# Side-chain replacements in a nanobody directed at a ricin B lectin domain

The target was a ricin B lectin domain-containing protein from Neoptera.

Target sequence: MPYFYIQNIEIELVLDLKEAEDEGEDEVLMYPYHGGPNQLWEYKDGMIYSKHNGLVLDLNVETGNVSTHEAHGGPNQKWHFDEDGTIRSDVEDLVLDISEGRIEPGTRVIGYSKHGGPNQIFRMVTVDEE

Starting nanobody, numbered sequentially along the chain: QVQLVESGGGLVQAGGSLRLSCAASESLSSIYLLGWFRQAPGPEREFVATIRVSDDRTYYRNSVKGRFTISRDNAKNTVYLQMNNMKPEDTAVYYCAALVPDPGRPFFYTLYWGQGTQVTVSS

Co-folded model of the target and the binder:
Amino acid sequence: MPYFYIQNIEIELVLDLKEAEDEGEDEVLMYPYHGGPNQLWEYKDGMIYSKHNGLVLDLNVETGNVSTHEAHGGPNQKWHFDEDGTIRSDVEDLVLDISEGRIEPGTRVIGYSKHGGPNQIFRMVTVDEE
Amino acid sequence: QVQLVESGGGLVQAGGSLRLSCAASESLSSIYLLGWFRQAPGPEREFVATIRVSDDRTYYRNSVKGRFTISRDNAKNTVYLQMNNMKPEDTAVYYCAALVPDPGRPFFYTLYWGQGTQVTVSS
Repeated sequence: MPYFYIQNIEIELVLDLKEAEDEGEDEVLMYPYHGGPNQLWEYKDGMIYSKHNGLVLDLNVETGNVSTHEAHGGPNQKWHFDEDGTIRSDVEDLVLDISEGRIEPGTRVIGYSKHGGPNQIFRMVTVDEE
Repeated sequence: QVQLVESGGGLVQAGGSLRLSCAASESLSSIYLLGWFRQAPGPEREFVATIRVSDDRTYYRNSVKGRFTISRDNAKNTVYLQMNNMKPEDTAVYYCAALVPDPGRPFFYTLYWGQGTQVTVSS
């Protein structure tokens, strides 16, 4: 499977994995594209793998936060790219959402009820390997 | 599918100017977004400038605003980067990029890169 980045439809920010500096969880946030492995993903077996650390996008069902965790294949790690540009979880059909509609660098990505606003619409861009 | 060939790189003194060209193998009208990125020795490839084909909307990295201008010539299938008042920190390999919609798949695109052209700014 080719690697791709996930870009917001309205502003040219992409999903970016920021590793925790302390004992906290890694953060998935919006950031300007630079092409590093922490902005590249691979889709396999319904899960979205980070090129950076090999972990998968994981929806925390208690908090709504999206981070990365070791793959186990549960519904909170299964994602679908729908034809309306949303990226939908198997958990209650929640979608990837830029927190509180603030599409700016550093804003966290969460799972939220679908409403179709621009903060829930993404394009998936396959990168040509050099 | 889309091939991009950069030219115009080279050595320039600080304060000087240089113009990069990127020839595309297909009509620019089939491309959603054209742009320039650069990679200095070190960490990452960084955005420089983009132009949206449908309406010529441009966007620039803050550090190059007012010094660099992106433009295109549809007849020649070519996009340009005019770089003025160049600084040593502009030294990098510059890559042309094209974002092309995948046929039949809404919200899916492929990003194509050129091979890069070296730009060196001496102090």

All structures and outcomes described here are computed predictions, and none has been checked by experiment.

(1) The replacement Y32W, in the nanobody's CDR1, gave an equally good predicted binder. Tyr32 had packed against the target's Arg123 and formed a hydrogen bond with it, whereas Trp32 kept only the packing. The bond may have contributed little, or the larger ring may have made up for its loss. The starting sequence remained the working design.

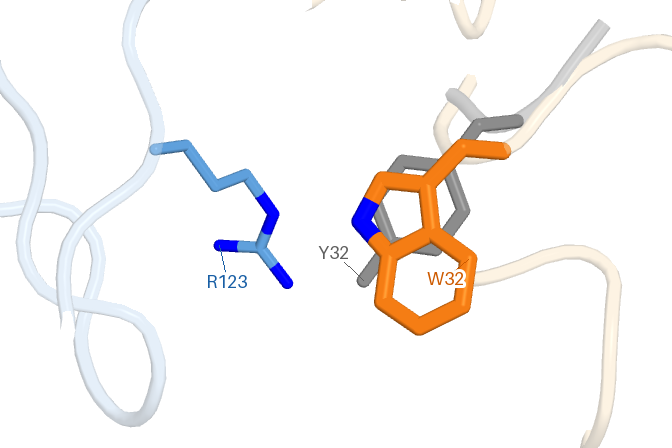
Y32W beside target Arg123, with the old side chain in gray, the new one in orange and target residues in blue. Each close-up shows one of several predicted models, with close polar atoms joined by dashes; the text goes by what most predictions agree on, which may be fewer bonds.

(2) F107G, in CDR3, produced a far poorer predicted binder. Phe107 had rested against the target's Ile9, Glu83, Asp84, Gly85 and Ile121, with its backbone hydrogen-bonded to that of target Met124. The variant could not be placed reliably on the target. Glycine removes the ring and loosens the backbone, so the loop probably lost an anchor, and the replacement was dropped.

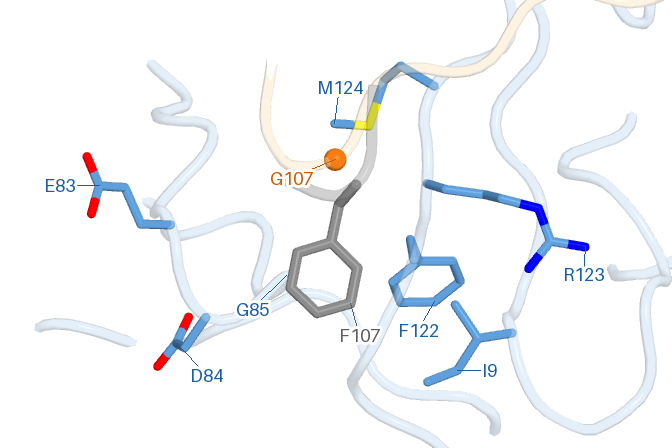
F107G with target Ile9, Glu83 to Gly85 and Phe122 to Met124.

(3) Combining F107G with L111M, also in CDR3, gave a much poorer predicted binder than the working design. Leu111 had packed against target Tyr5 and Val127 and made a backbone hydrogen bond with Thr126, but no dependable binding geometry emerged for the variant. Because F107G alone had been enough to cause this, the effect of methionine could not be judged. Neither replacement was kept.

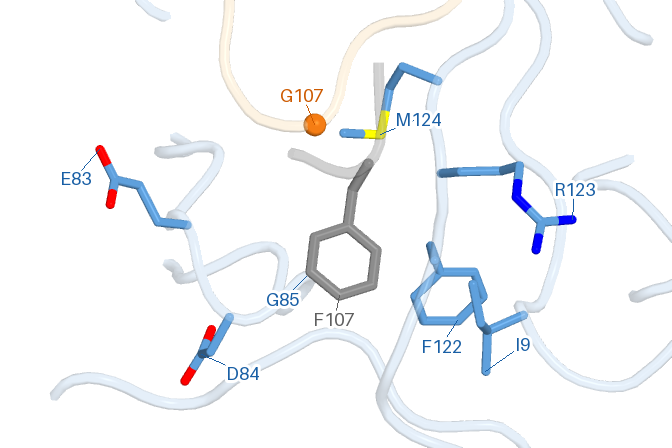
The F107G site of the paired variant, among target Ile9, Glu83 to Gly85 and Phe122 to Met124.

(4) With F108Q in CDR3, the nanobody was a far poorer predicted binder. Phe108 had lain against the target's Phe81 and Met124, and without it the modelled complex became uncertain. A flexible, polar amide is presumably a poor substitute for an aromatic ring on this hydrophobic patch. Phe108 was retained.

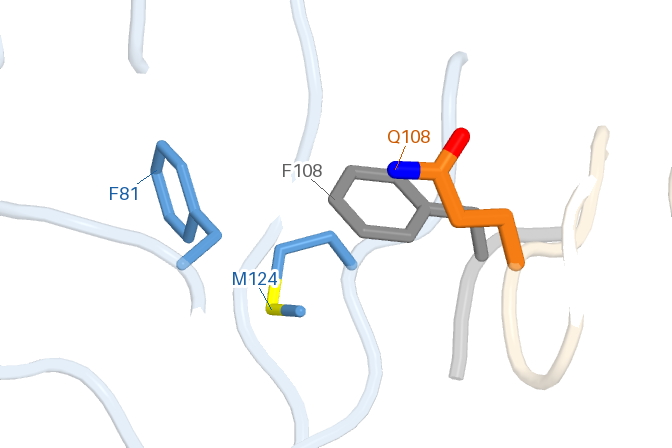
F108Q near target Phe81 and Met124, with the variant superimposed on the earlier design's pose.

(5) Y59N, in CDR2, yielded a better predicted binder. Tyr59 had made no consistent contact with the target, and Asn59 only grazed target Glu12. A small amide can donate a hydrogen bond to a carboxylate, but none was seen at this stage, and so slight a contact did not explain the gain. This variant became the working design.

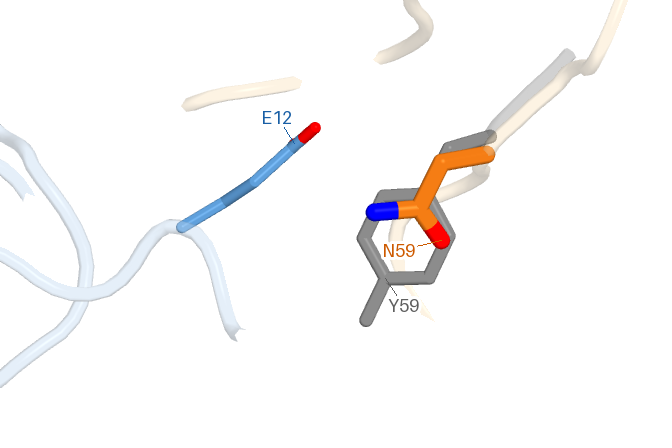
Y59N and the target's Glu12.

(6) The variant carrying L111I was a better predicted binder than the working design. In that design, Leu111 had packed against target Tyr5 and formed backbone hydrogen bonds with Thr126 and Asp128. Ile111 kept the bond to Thr126, lost the Tyr5 and Asp128 contacts, and settled against Val125 and Val127. Isoleucine is β-branched and favors an extended backbone, which may suit pairing with this target strand while bringing a nonpolar side chain to the valines. Elsewhere, the nanobody's Phe47 came to pack against target Glu12 and Asn59 gained a hydrogen bond to it, so the benefit may not have been purely local. L111I joined Y59N in the working design.

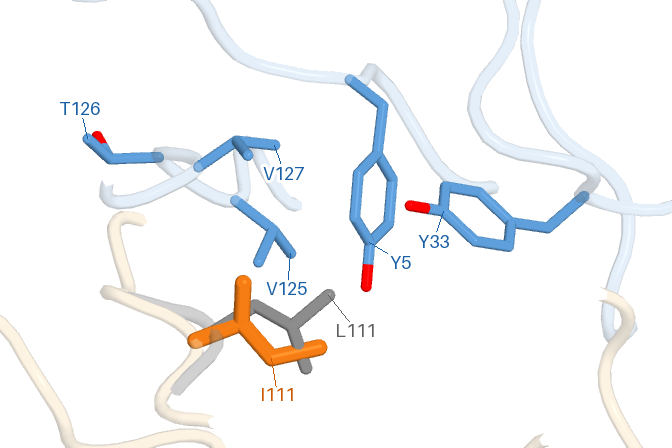
L111I with target Tyr5, Tyr33, Val125, Thr126 and Val127.

(7) T50K, in CDR2, made the nanobody neither a better nor a poorer predicted binder. Thr50 had only brushed target Glu12, whereas Lys50 packed against it and formed a salt bridge. However, the new positive charge also lay near target Arg123, and the hydrogen bond from the nanobody's Asn59 to Glu12 disappeared. These costs plausibly cancelled the attraction, and the working design kept Thr50.

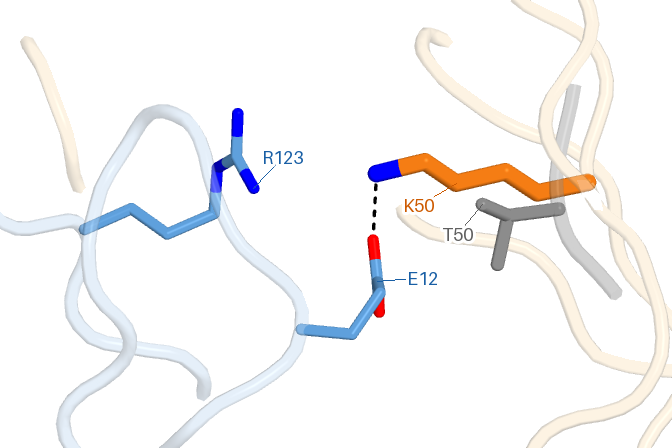
T50K with the target's Glu12 and Arg123.

(8) A far poorer predicted binder resulted from Y109R in CDR3. Tyr109 had packed against target Arg123 while its backbone hydrogen-bonded to Met124 and Thr126. The variant had no well-defined position on the target. Losing the ring may have undermined this backbone pairing, and a positive charge next to Arg123 could have added repulsion. The replacement was discarded.

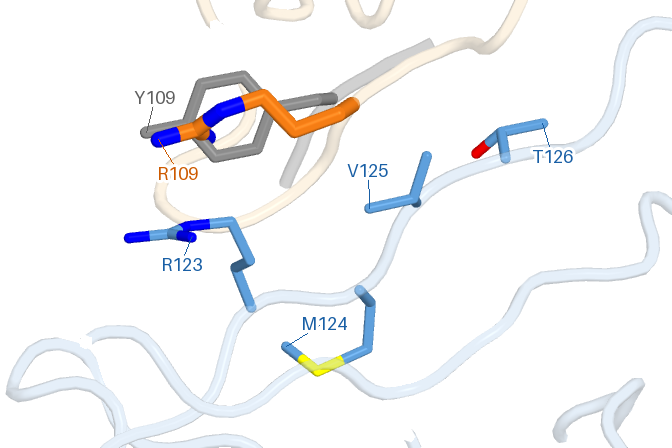
Y109R alongside target Arg123, Met124, Val125 and Thr126.

(9) L99A, another CDR3 replacement, left a much poorer predicted binder. Leu99 had packed against target Val125, and with alanine the complex could no longer be modelled with confidence. A methyl group is probably too short to cover the valine, although leucine may also have supported the shape of the loop. Leu99 stayed in the working design.

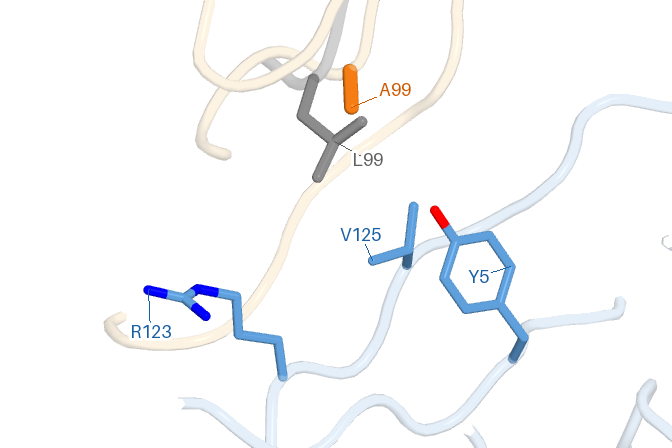
L99A near target Tyr5, Arg123 and Val125.

(10) The F107P variant was a far poorer predicted binder. The nanobody adopted a different pose, in which Pro107 met target Leu94, Tyr112 and Ser113 in place of the site around Ile9 and Ile121 that Phe107 had occupied. Proline lacks an aromatic ring and a backbone NH, and it constrains the chain, any of which could have disrupted the original fit against Met124 and its surroundings. Taken with the glycine result, this suggested a need for a bulky side chain here, and Phe107 was kept.

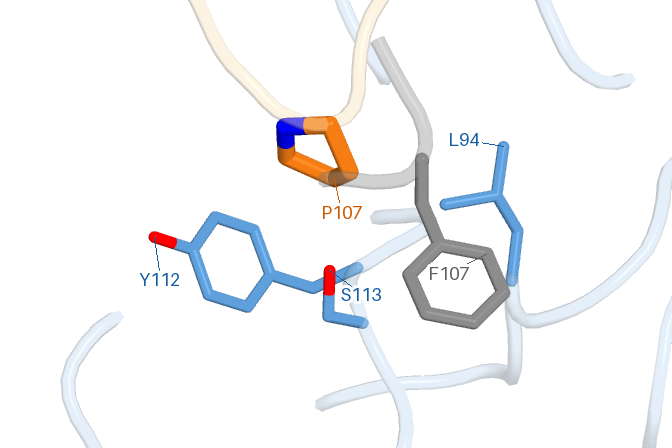
F107P with target Leu94, Tyr112 and Ser113, the earlier binder being superimposed on the variant's pose.

(11) F108V and I111T together gave a much poorer predicted binder. Phe108 had covered target Phe81 and Met124, and Ile111 had covered Val125 and Val127, but the variant yielded no trustworthy pose. Valine is considerably smaller than phenylalanine, and threonine keeps the branching of isoleucine while being smaller and more polar. Both probably reduced hydrophobic packing, though their effects could not be separated. Neither was carried forward.

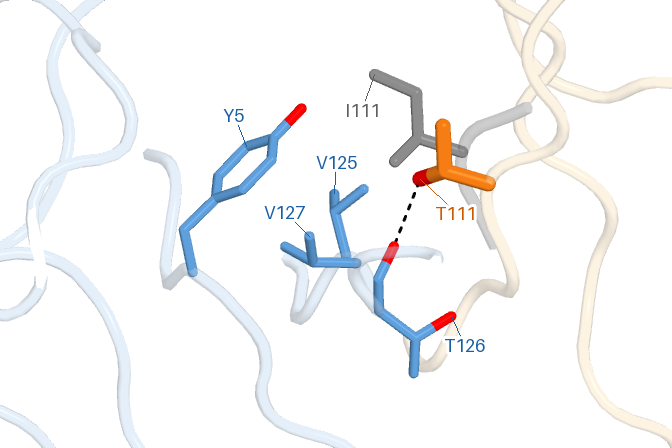
The I111T site with target Tyr5, Val125, Thr126 and Val127.

(12) F108M made a far poorer predicted binder. Met108 still packed against target Phe81 and Met124, as Phe108 had, so the identity of its partners did not account for the decline. Considered with the glutamine result, the outcome suggested that this patch needs a flat, rigid ring and that hydrophobicity alone is insufficient. The working design was unchanged.

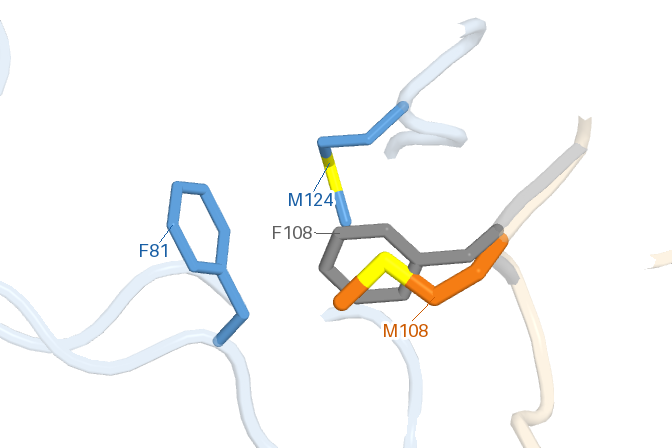
F108M beside the target's Phe81 and Met124.

(13) After D102L in CDR3, the nanobody was about as good a predicted binder as before. Asp102 had been in marginal contact with target Thr126, and Leu102 had no lasting contact with the target. The position seemed peripheral, which would explain why exchanging a charge for a hydrophobic group mattered so little. Asp102 was retained.

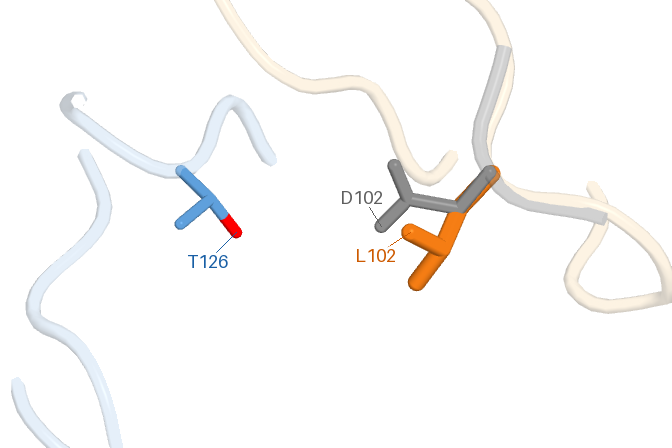
D102L and target Thr126.

(14) T50S combined with F108W produced a better predicted binder. Ser50, like Thr50, made only glancing contact with target Glu12. Trp108 preserved the packing against target Phe81 and Met124 and also reached Phe4. Fuller coverage of the hydrophobic patch by the larger ring was a plausible explanation, but neither replacement was examined alone, so the gain could be assigned only to the pair. Both entered the working design.

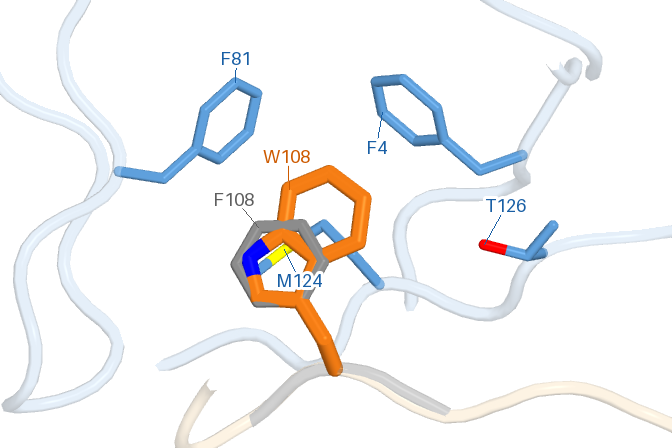
F108W with target Phe4, Phe81, Met124 and Thr126.

(15) Y109I resulted in a much poorer predicted binder. The packing of Tyr109 against target Arg123 and its backbone bonds to Met124 and Thr126 gave way to an uncertain pose. Isoleucine is uncharged and well suited to strands, so charge repulsion could not be the common cause of this result and that of Y109R. The loss of the tyrosine side chain, whose flat ring can lie along an arginine, fitted both. Tyr109 was kept.

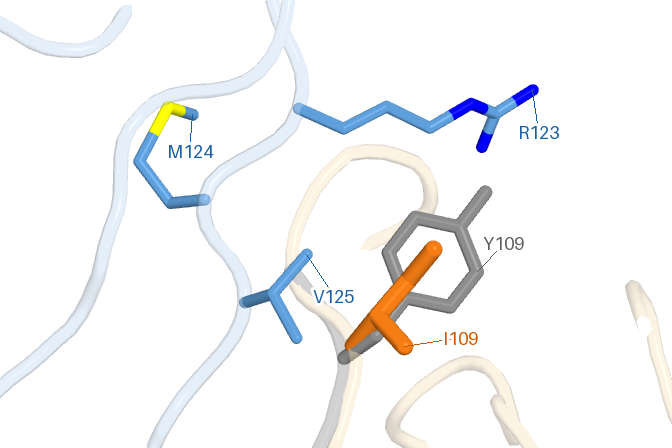
Y109I next to target Arg123, Met124 and Val125.

The best design overall was variant 14, which carried T50S, Y59N, F108W and L111I. It was a far better predicted binder than the starting nanobody, and its interface was modelled with confidence.

Final sequence: QVQLVESGGGLVQAGGSLRLSCAASESLSSIYLLGWFRQAPGPEREFVASIRVSDDRTNYRNSVKGRFTISRDNAKNTVYLQMNNMKPEDTAVYYCAALVPDPGRPFWYTIYWGQGTQVTVSS

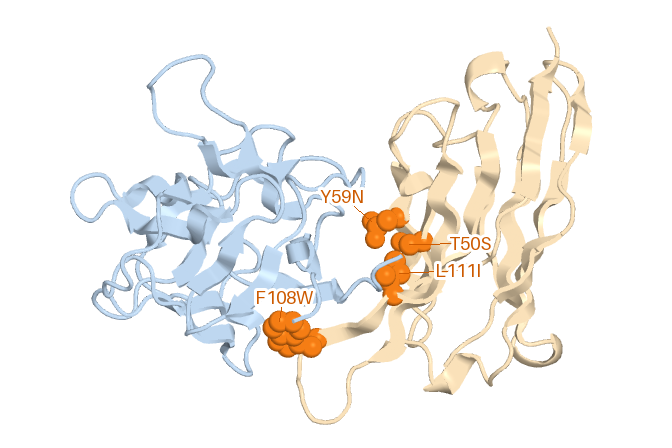
The whole final complex, with the target in pale blue, the nanobody in pale orange and side chains that differ from the start as orange spheres.

The predictions favored a CDR3 that pairs its backbone with the target strand at Met124 and Thr126, through nanobody positions 107, 109 and 111, and supports that pairing with large side chains. The preferred residues were phenylalanine at 107 for the site around target Ile9 and Ile121, an aromatic ring at 108 over Phe81 and Met124 (tryptophan also reaching Phe4), and tyrosine at 109 against Arg123. Leucine at 99 and isoleucine at 111 suited the target's Val125, with the latter also covering Val127.

Around this core, the nanobody's Phe47 and Asn59 met target Glu12, while its framework residues Phe37, Glu44 and Arg45 engaged target Tyr33 and His34. Asparagine was favored over tyrosine at 59, position 32 accepted either tyrosine or tryptophan, and positions 50 and 102 tolerated the changes tried. The predictions argued against removing the aromatic rings at 107 to 109 or shortening Leu99, and they showed no net benefit from a salt bridge to Glu12 that also brought a positive charge close to Arg123.